A tryptophan on a helix of the phosphate regulon transcriptional regulatory protein PhoB (SphR), from Actinomycetes, offers a broad aromatic face to a binding partner. Here that partner is a nanobody, numbered sequentially along its chain.

The target sequence, possibly a single domain, is: MPAVRRLQLGSLTIDTGRLTVEIDDEEVHLTPTELRILMLLTEEPGNVYSREKMAYTVWGYQWAGDSRVVDVHIQRLRKKIGSTRIETVRGFGYRFAG

The starting nanobody is: QVQLQESGGGLVQAGGSLRLSCAASGNISNIIAEGWYRQAPGKERELVAGIKDDGSTIYADSVKGRFTISRDNAKNTVYLQMNSLKPEDTAVYYCAVRSLEAGRGLSEYEYWGQGTQVTVSS

This is the structural model for those sequences.
């Protein structure tokens, strides 16, 4: 699938050429793990991604360990970009809501 | 591009210790995870220990309590302290790094060292 270097979702901007994230033109520092999770969730906004899918995407099959570690990174990401942008879909995983 | 330089392997008697080092250079700011794999003759390569960008660690069950992974960010070096070594720890040990690659989109790439031999004699 072709990827977009700069993705704009309302006030949120992701630039994969610079590996930066901005909200209302102010840079928000994300760790590489947080950025990769955000990129996965925003590939198809509204799509539900399991914890296992997120862990394997970020760390690869062999590094992933317990997929519940994703919850810690989601919590950190929510604090940085706003708690309403990422929704928990109980029993299934997470999705980007806007 | 990430370049990895391993050191610290060798021959040691059972019960002994070794410390492996992996120095990373190049485009190292977007590393997600770093660690060690090993491969014994006739066996598949297996993860031994890893450390993620958030500092959390993972260990193979066979080495828990005996091996410790750590990172020195000032030197961009990851260490594997191997204590209470057993003959079954004999293998070539590889440093590996998983990194995000910037560009038109986001991708992951894994970089590997050339390997260092660890031999544990009984």
């Amino acid at each position: 699938m072709p990827a977009v270097r700069r993705l704009q979702l309302g006030s949120l901007t992701i630039d994969t050429g610079r590996l930066t994230v901005e909200i209302d033109d102010e840079e928000v520092h994300l760790t590489p793990t947080e950025l990769r999770i955000l990129m996965l969730l925003t590939e198809e906004p509204g799509n539900v991604y399991s914890r296992e899918k997120m862990a394997y995407t970020v760390w690869g099959y062999q590094w992933a360990g317990d997929s519940r570690v994703v919850d810690v990174h989601i919590q950190r990401l929510r604090k940085k970009i706003g708690s309403t942008r990422i929704e928990t879909v109980r029993g299934f995983g997470y999705r980007f809501a806007g | 591009q990430v370049q990895l330089q391993e050191s610290g392997g060798g021959l040691v008697q059972a019960g002994g210790s070794l410390r492996l080092s992996c120095a990373a250079s190049g485009n190292i700011s977007n590393i997600i995870a770093e660690g060690w794999y090993r491969q014994a003759p006739g066996k598949e390569r297996e993860l031994v220990a890893g450390i993620k960008d958030d500092g959390s660690t993972i260990y193979a069950d066979s080495v828990k309590g005996r091996f410790t992974i750590s990172r020195d960010n000032a030197k961009n070096t990851v260490y594997l302290q191997m204590n209470s070594l057993k003959p079954e720890d004999t293998a070539v040990y590889y440093c590996a790094v998983r990194s995000l690659e910037a560009g038109r989109g986001l991708s992951e790439y894994e970089y590997w060292g050339q390997g260092t031999q660890v031999t544990v004699s009984s």

Structures and outcomes alike are computed, with each effect reflecting a model's assessment of the predicted interface and not a measurement.

The tryptophan, target W63, initially meets nanobody A33, Y37, L47 and I58. The nanobody's CDR2 loop reaches target T33, W59 and H73, while CDR3 runs past target T16, L19, R36 and V58. Every edit is to the nanobody, and each variant is compared with the template, the best design so far.

N30G, in CDR1, leaves the ranking about level. The asparagine rests against target L19, whereas glycine only grazes L19 and P32. This side chain seems to contribute little, and the template is unchanged.

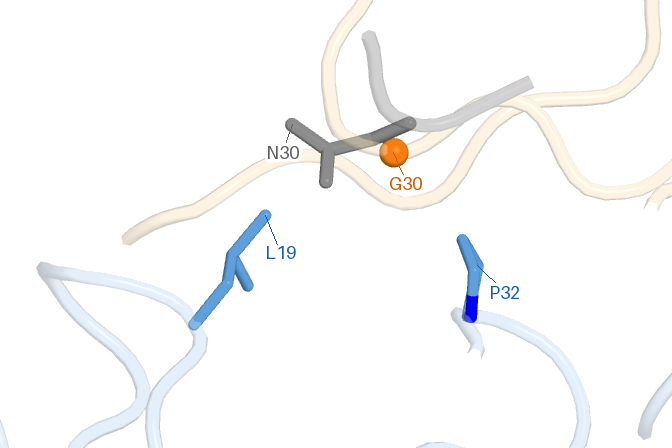
N30G near target L19 and P32, with the old side chain gray, the new one orange and target residues blue. Here and below, any dashes link polar atoms that lie close in one sampled model; the discussion ignores those that don't recur across predictions.

I51P, in CDR2, is predicted to be severely damaging. The isoleucine only brushes target W63, yet the variant has no reliable docked position. Proline lacks a backbone NH and restricts the chain, so it may distort the strand that supports CDR2.

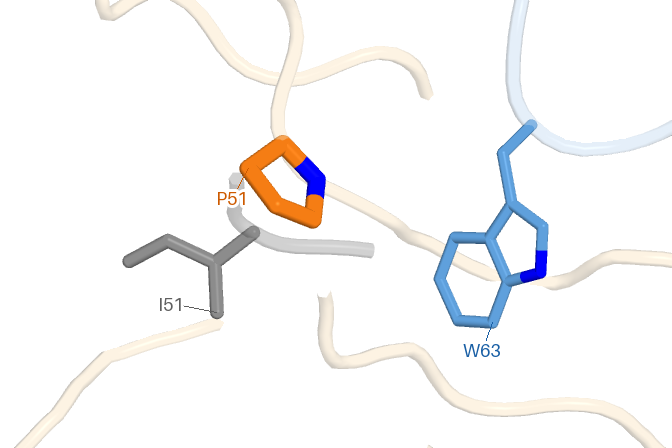
I51P near target W63, with the variant laid onto the template's pose.

A102P, in CDR3, is predicted to be tolerated, without real gain. Alanine lies against target G17 and L19, and proline keeps only L19. Other contacts shift, with nanobody L100 reaching target L35 and nanobody E108 no longer packing against target R36. The edit is not adopted.

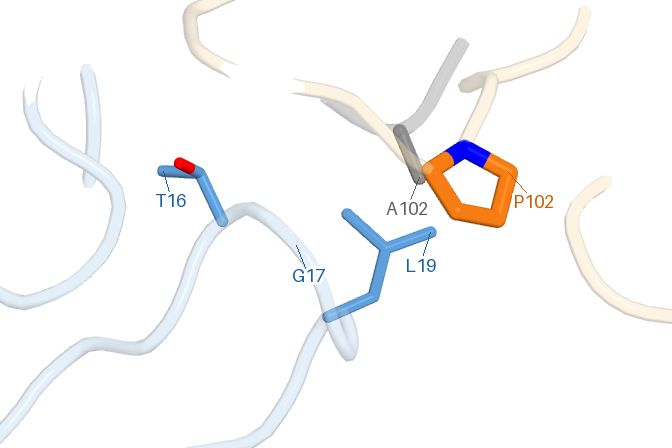
A102P beside target T16, G17 and L19.

With R98P, in CDR3, predicted binding is far weaker. The arginine hydrogen-bonds to the backbone of target T57 and V58 and lies against V58 and W59. Proline has neither that reach nor a hydrogen bond donor, which may explain why no convincing complex emerges.

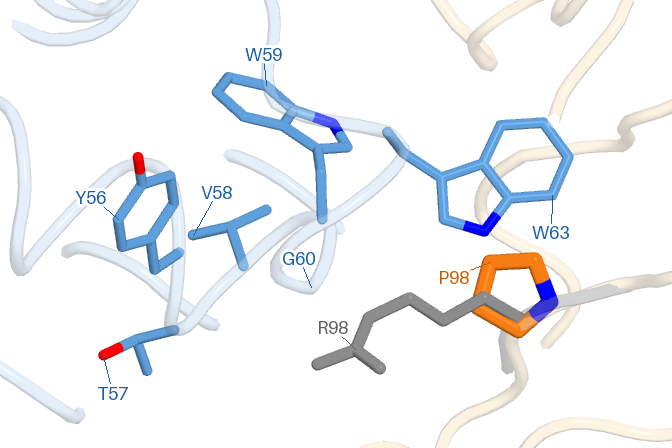
R98P, laid onto the template's pose, near target T57, V58 and W59.

L106A, also in CDR3, ranks higher. Alanine touches target R36 and M39, just as leucine does. Nearby, nanobody L100 trades target P32 for L19 and L35, and nanobody I32 picks up P32, although nanobody D54 loses its hydrogen bond to target H73. The smaller side chain may let the loop settle more comfortably against the helix. This variant becomes the template.

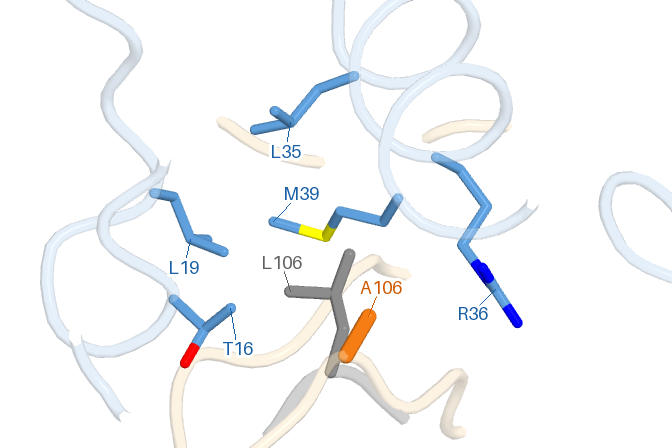
L106A with target L35, R36 and M39.

D54N, in CDR2, is expected to hurt. Both side chains sit against target H73, so the contacts do not explain the decline. The amide keeps the shape but removes the negative charge, which probably suits a patch containing H73 and the positively charged target R76. Aspartate stays.

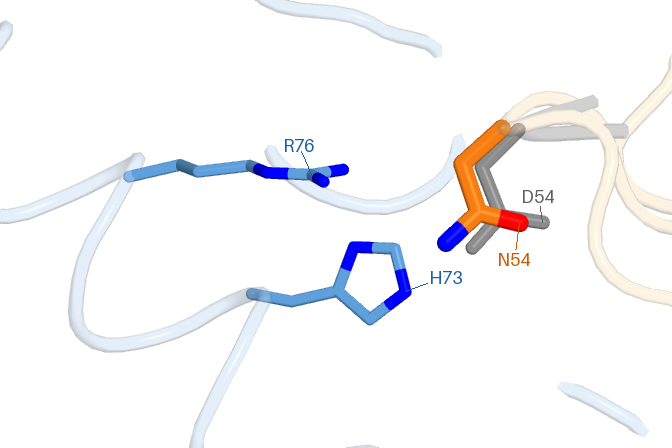
D54N beside target H73 and R76.

R98K ranks about the same as the template. Lysine keeps the hydrogen bond to the backbone of target V58, loses the one to T57, and lies along V58 and W59. A long chain with a positive, hydrogen-donating tip appears sufficient, but with no gain the template retains arginine.

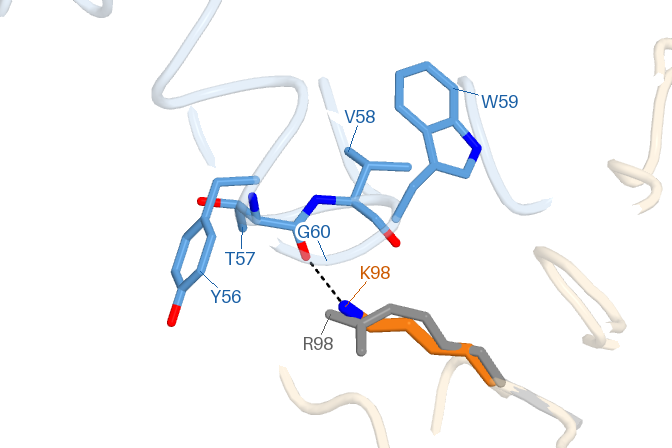
R98K against target T57, V58 and W59.

The A33R variant, edited in CDR1, is expected to be a stronger binder. Alanine touches only target W63, while arginine lies against both W59 and W63 and hydrogen-bonds to the W59 backbone. Its flat, charged guanidinium group is well suited to aromatic rings. That benefit apparently outweighs the loss of some CDR3 contacts with target T16, G17 and M39, and the edit joins L106A in the template.

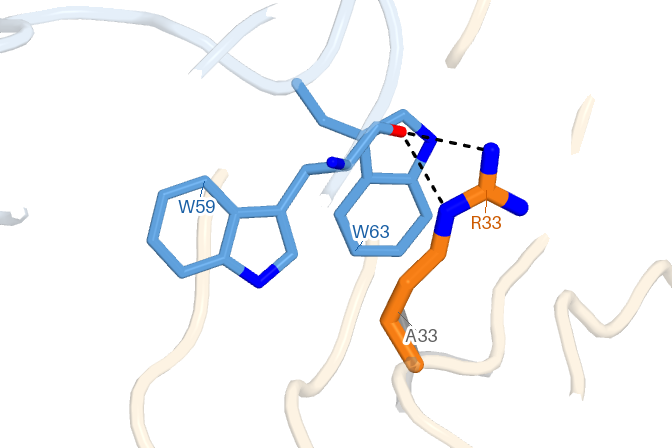
A33R beside target W59 and W63.

R104V, in CDR3, ranks much lower. The arginine makes only a glancing contact with target A3, too little to explain why the variant finds no dependable pose. Valine branches close to the backbone and may disfavor the shape of this glycine-flanked turn, though the lost charge could also matter.

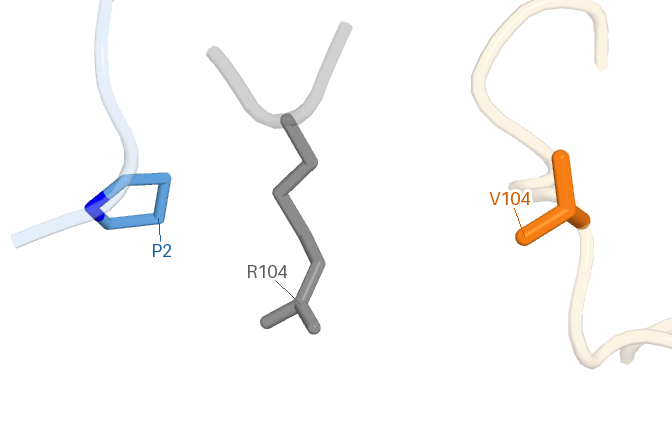
R104V near target P2, with the variant laid onto the template's pose.

R98Y is expected to hurt badly. Tyrosine makes no lasting contact with the target, giving up arginine's hold on T57, V58 and W59. Nanobody D54 also loses the salt bridge it makes to target R76 in the template, and new contacts elsewhere do not compensate. A rigid, neutral ring seems unable to do the work of a flexible cation.

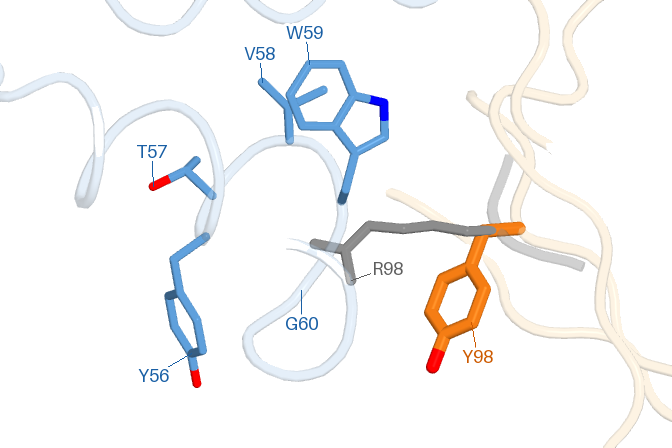
R98Y near target T57, V58 and W59.

For I51N, predicted binding is much weaker. Asparagine skims target W63 as isoleucine does, but nanobody L47 loses its contacts with target Q62, and nanobody I32 leaves target R36. Position 51 usually points into a nanobody's core, where a polar amide could unsettle the surrounding binding surface.

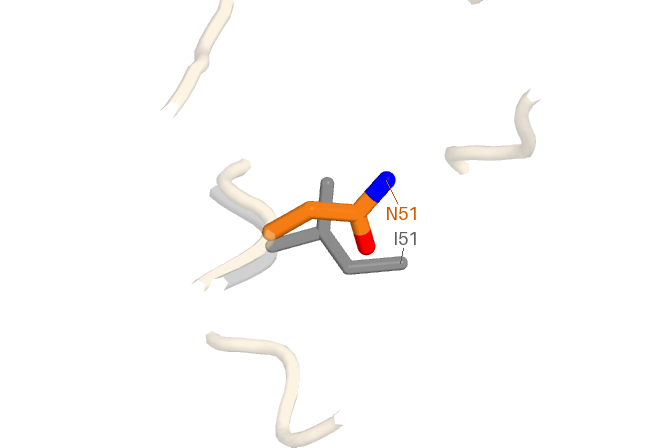
I51N, with no target residue close enough to be drawn.

A102P, now on the template carrying L106A and A33R, is predicted to be advantageous. In this setting alanine touches only target L19, and proline reaches G17 as well. The backbones of nanobody G103 and G105 gain hydrogen bonds to target T16, and nanobody A106 returns to target M39. Proline may stiffen the loop in a shape that the earlier edits make useful, a reminder that an edit's effect depends on its background. It is carried forward.

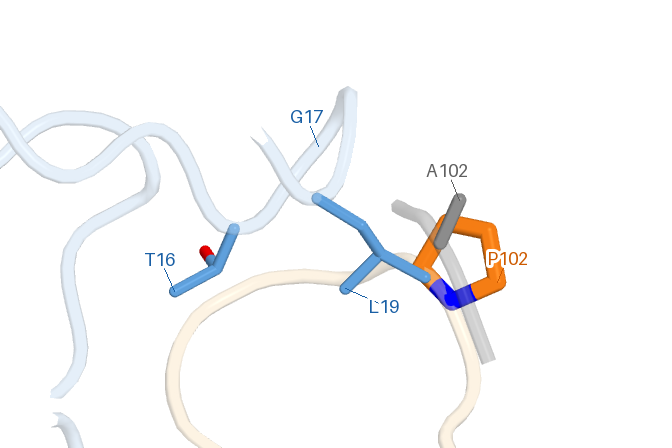
A102P with target T16, G17 and L19.

I28T, in CDR1, makes no appreciable difference to the ranking. Neither residue has a persistent contact with the target, and a new hydrogen bond from the backbone of nanobody R104 to target T16 brings no clear benefit. The template keeps isoleucine.

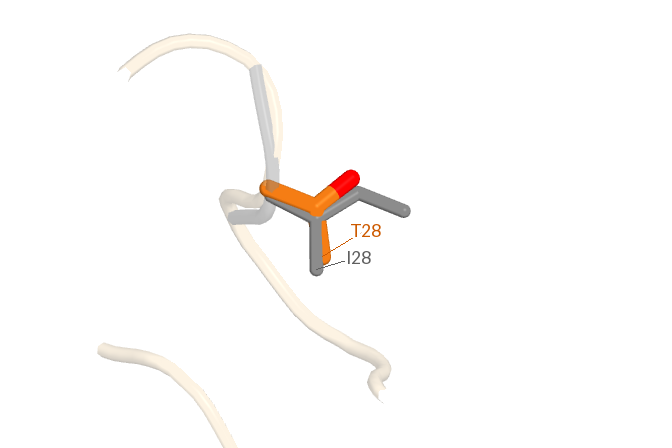
I28T, with no target residue within drawing range.

The I51F variant is expected to be a far weaker binder. Isoleucine's contact with target W63 is marginal, but with phenylalanine the complex cannot be placed with confidence. Since this replacement is hydrophobic, the results at position 51 together suggest a need for isoleucine's size and shape as well as its nonpolar character.

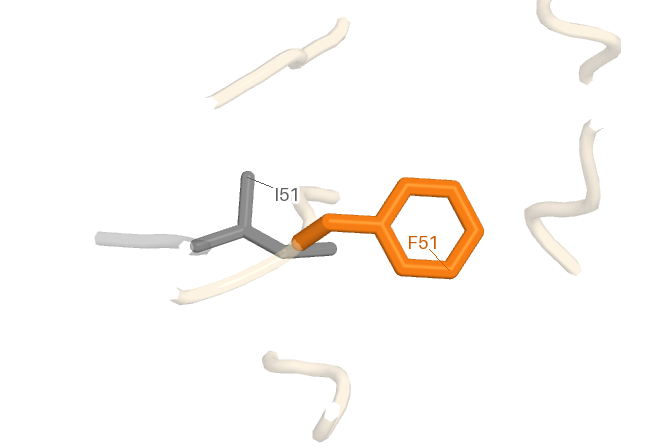
I51F, with no target residue near enough to show.

R33K is predicted to be highly damaging. Lysine preserves the packing on target W59 and W63 and the hydrogen bond to the W59 backbone. Nanobody L47 loses a backbone hydrogen bond to target Q62 and nanobody R104 gains contact with target A3, which hardly accounts for so large a drop. Arginine's planar tip may fit the tryptophans in a way that lysine's compact amine cannot, so it stays.

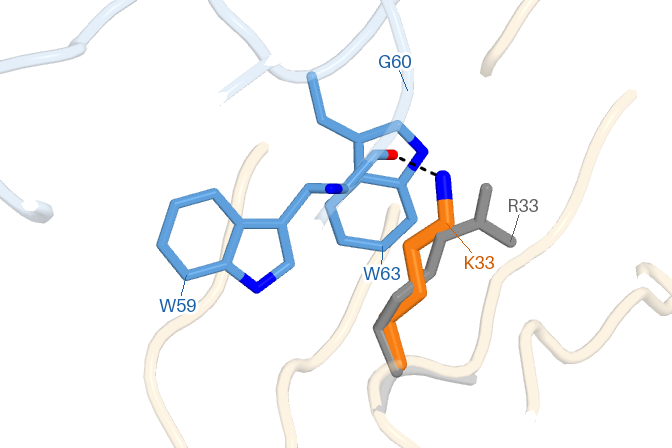
R33K beside target W59, G60 and W63.

R98E ranks far below the template. Arginine's hydrogen bonds to target T57 and V58 give way to a complex with no trustworthy pose. The backbone carbonyls at the end of this helix favor donors and positive charge, so a carboxylate is probably repelled.

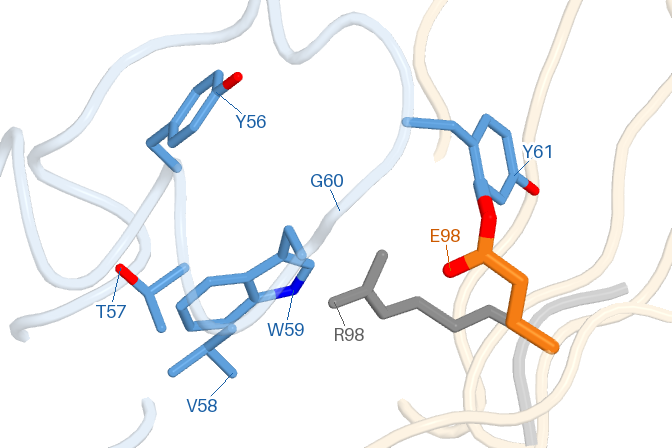
R98E, laid out near target T57, V58 and W59.

The best design carries A33R, A102P and L106A. It ranks far higher than the starting nanobody, and its interface is predicted with confidence.

Its sequence is: QVQLQESGGGLVQAGGSLRLSCAASGNISNIIREGWYRQAPGKERELVAGIKDDGSTIYADSVKGRFTISRDNAKNTVYLQMNSLKPEDTAVYYCAVRSLEPGRGASEYEYWGQGTQVTVSS

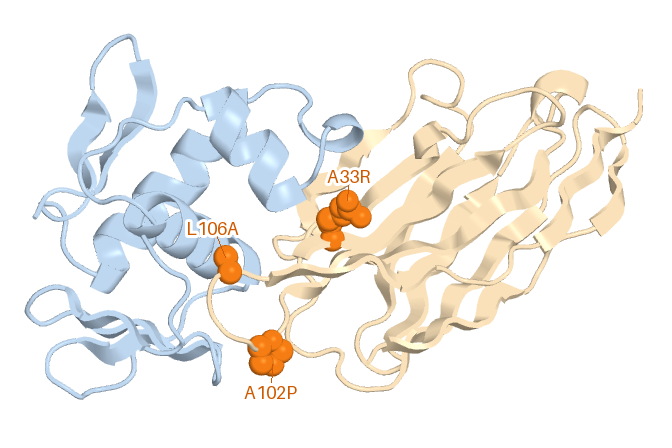
The whole final complex, with the target pale blue, the nanobody pale orange and the side chains that differ from the start as orange spheres.

The predictions favor a binder that covers target W59 and W63 and supplies hydrogen bond donors to the backbone from T57 to W59. Nanobody position 33 does this best with arginine, while position 98 accepts arginine or lysine. Aspartate is preferred at 54, facing target H73 and R76. In CDR3, alanine at 106 suits target M39, and with R33 and A106 present, proline at 102 fits against G17 and L19 while the neighboring backbone bonds to T16. Nanobody Y37, L47 and I58 at target W63, D53 at T33 and E108 at R36 also contribute contacts, though their alternatives are untested.

Positions 28 and 30 appear permissive. The models disfavor lysine at 33, asparagine at 54, and proline, tyrosine or glutamate at 98. They also favor keeping I51 and R104, which make little contact with the target but may hold the binding loops in shape.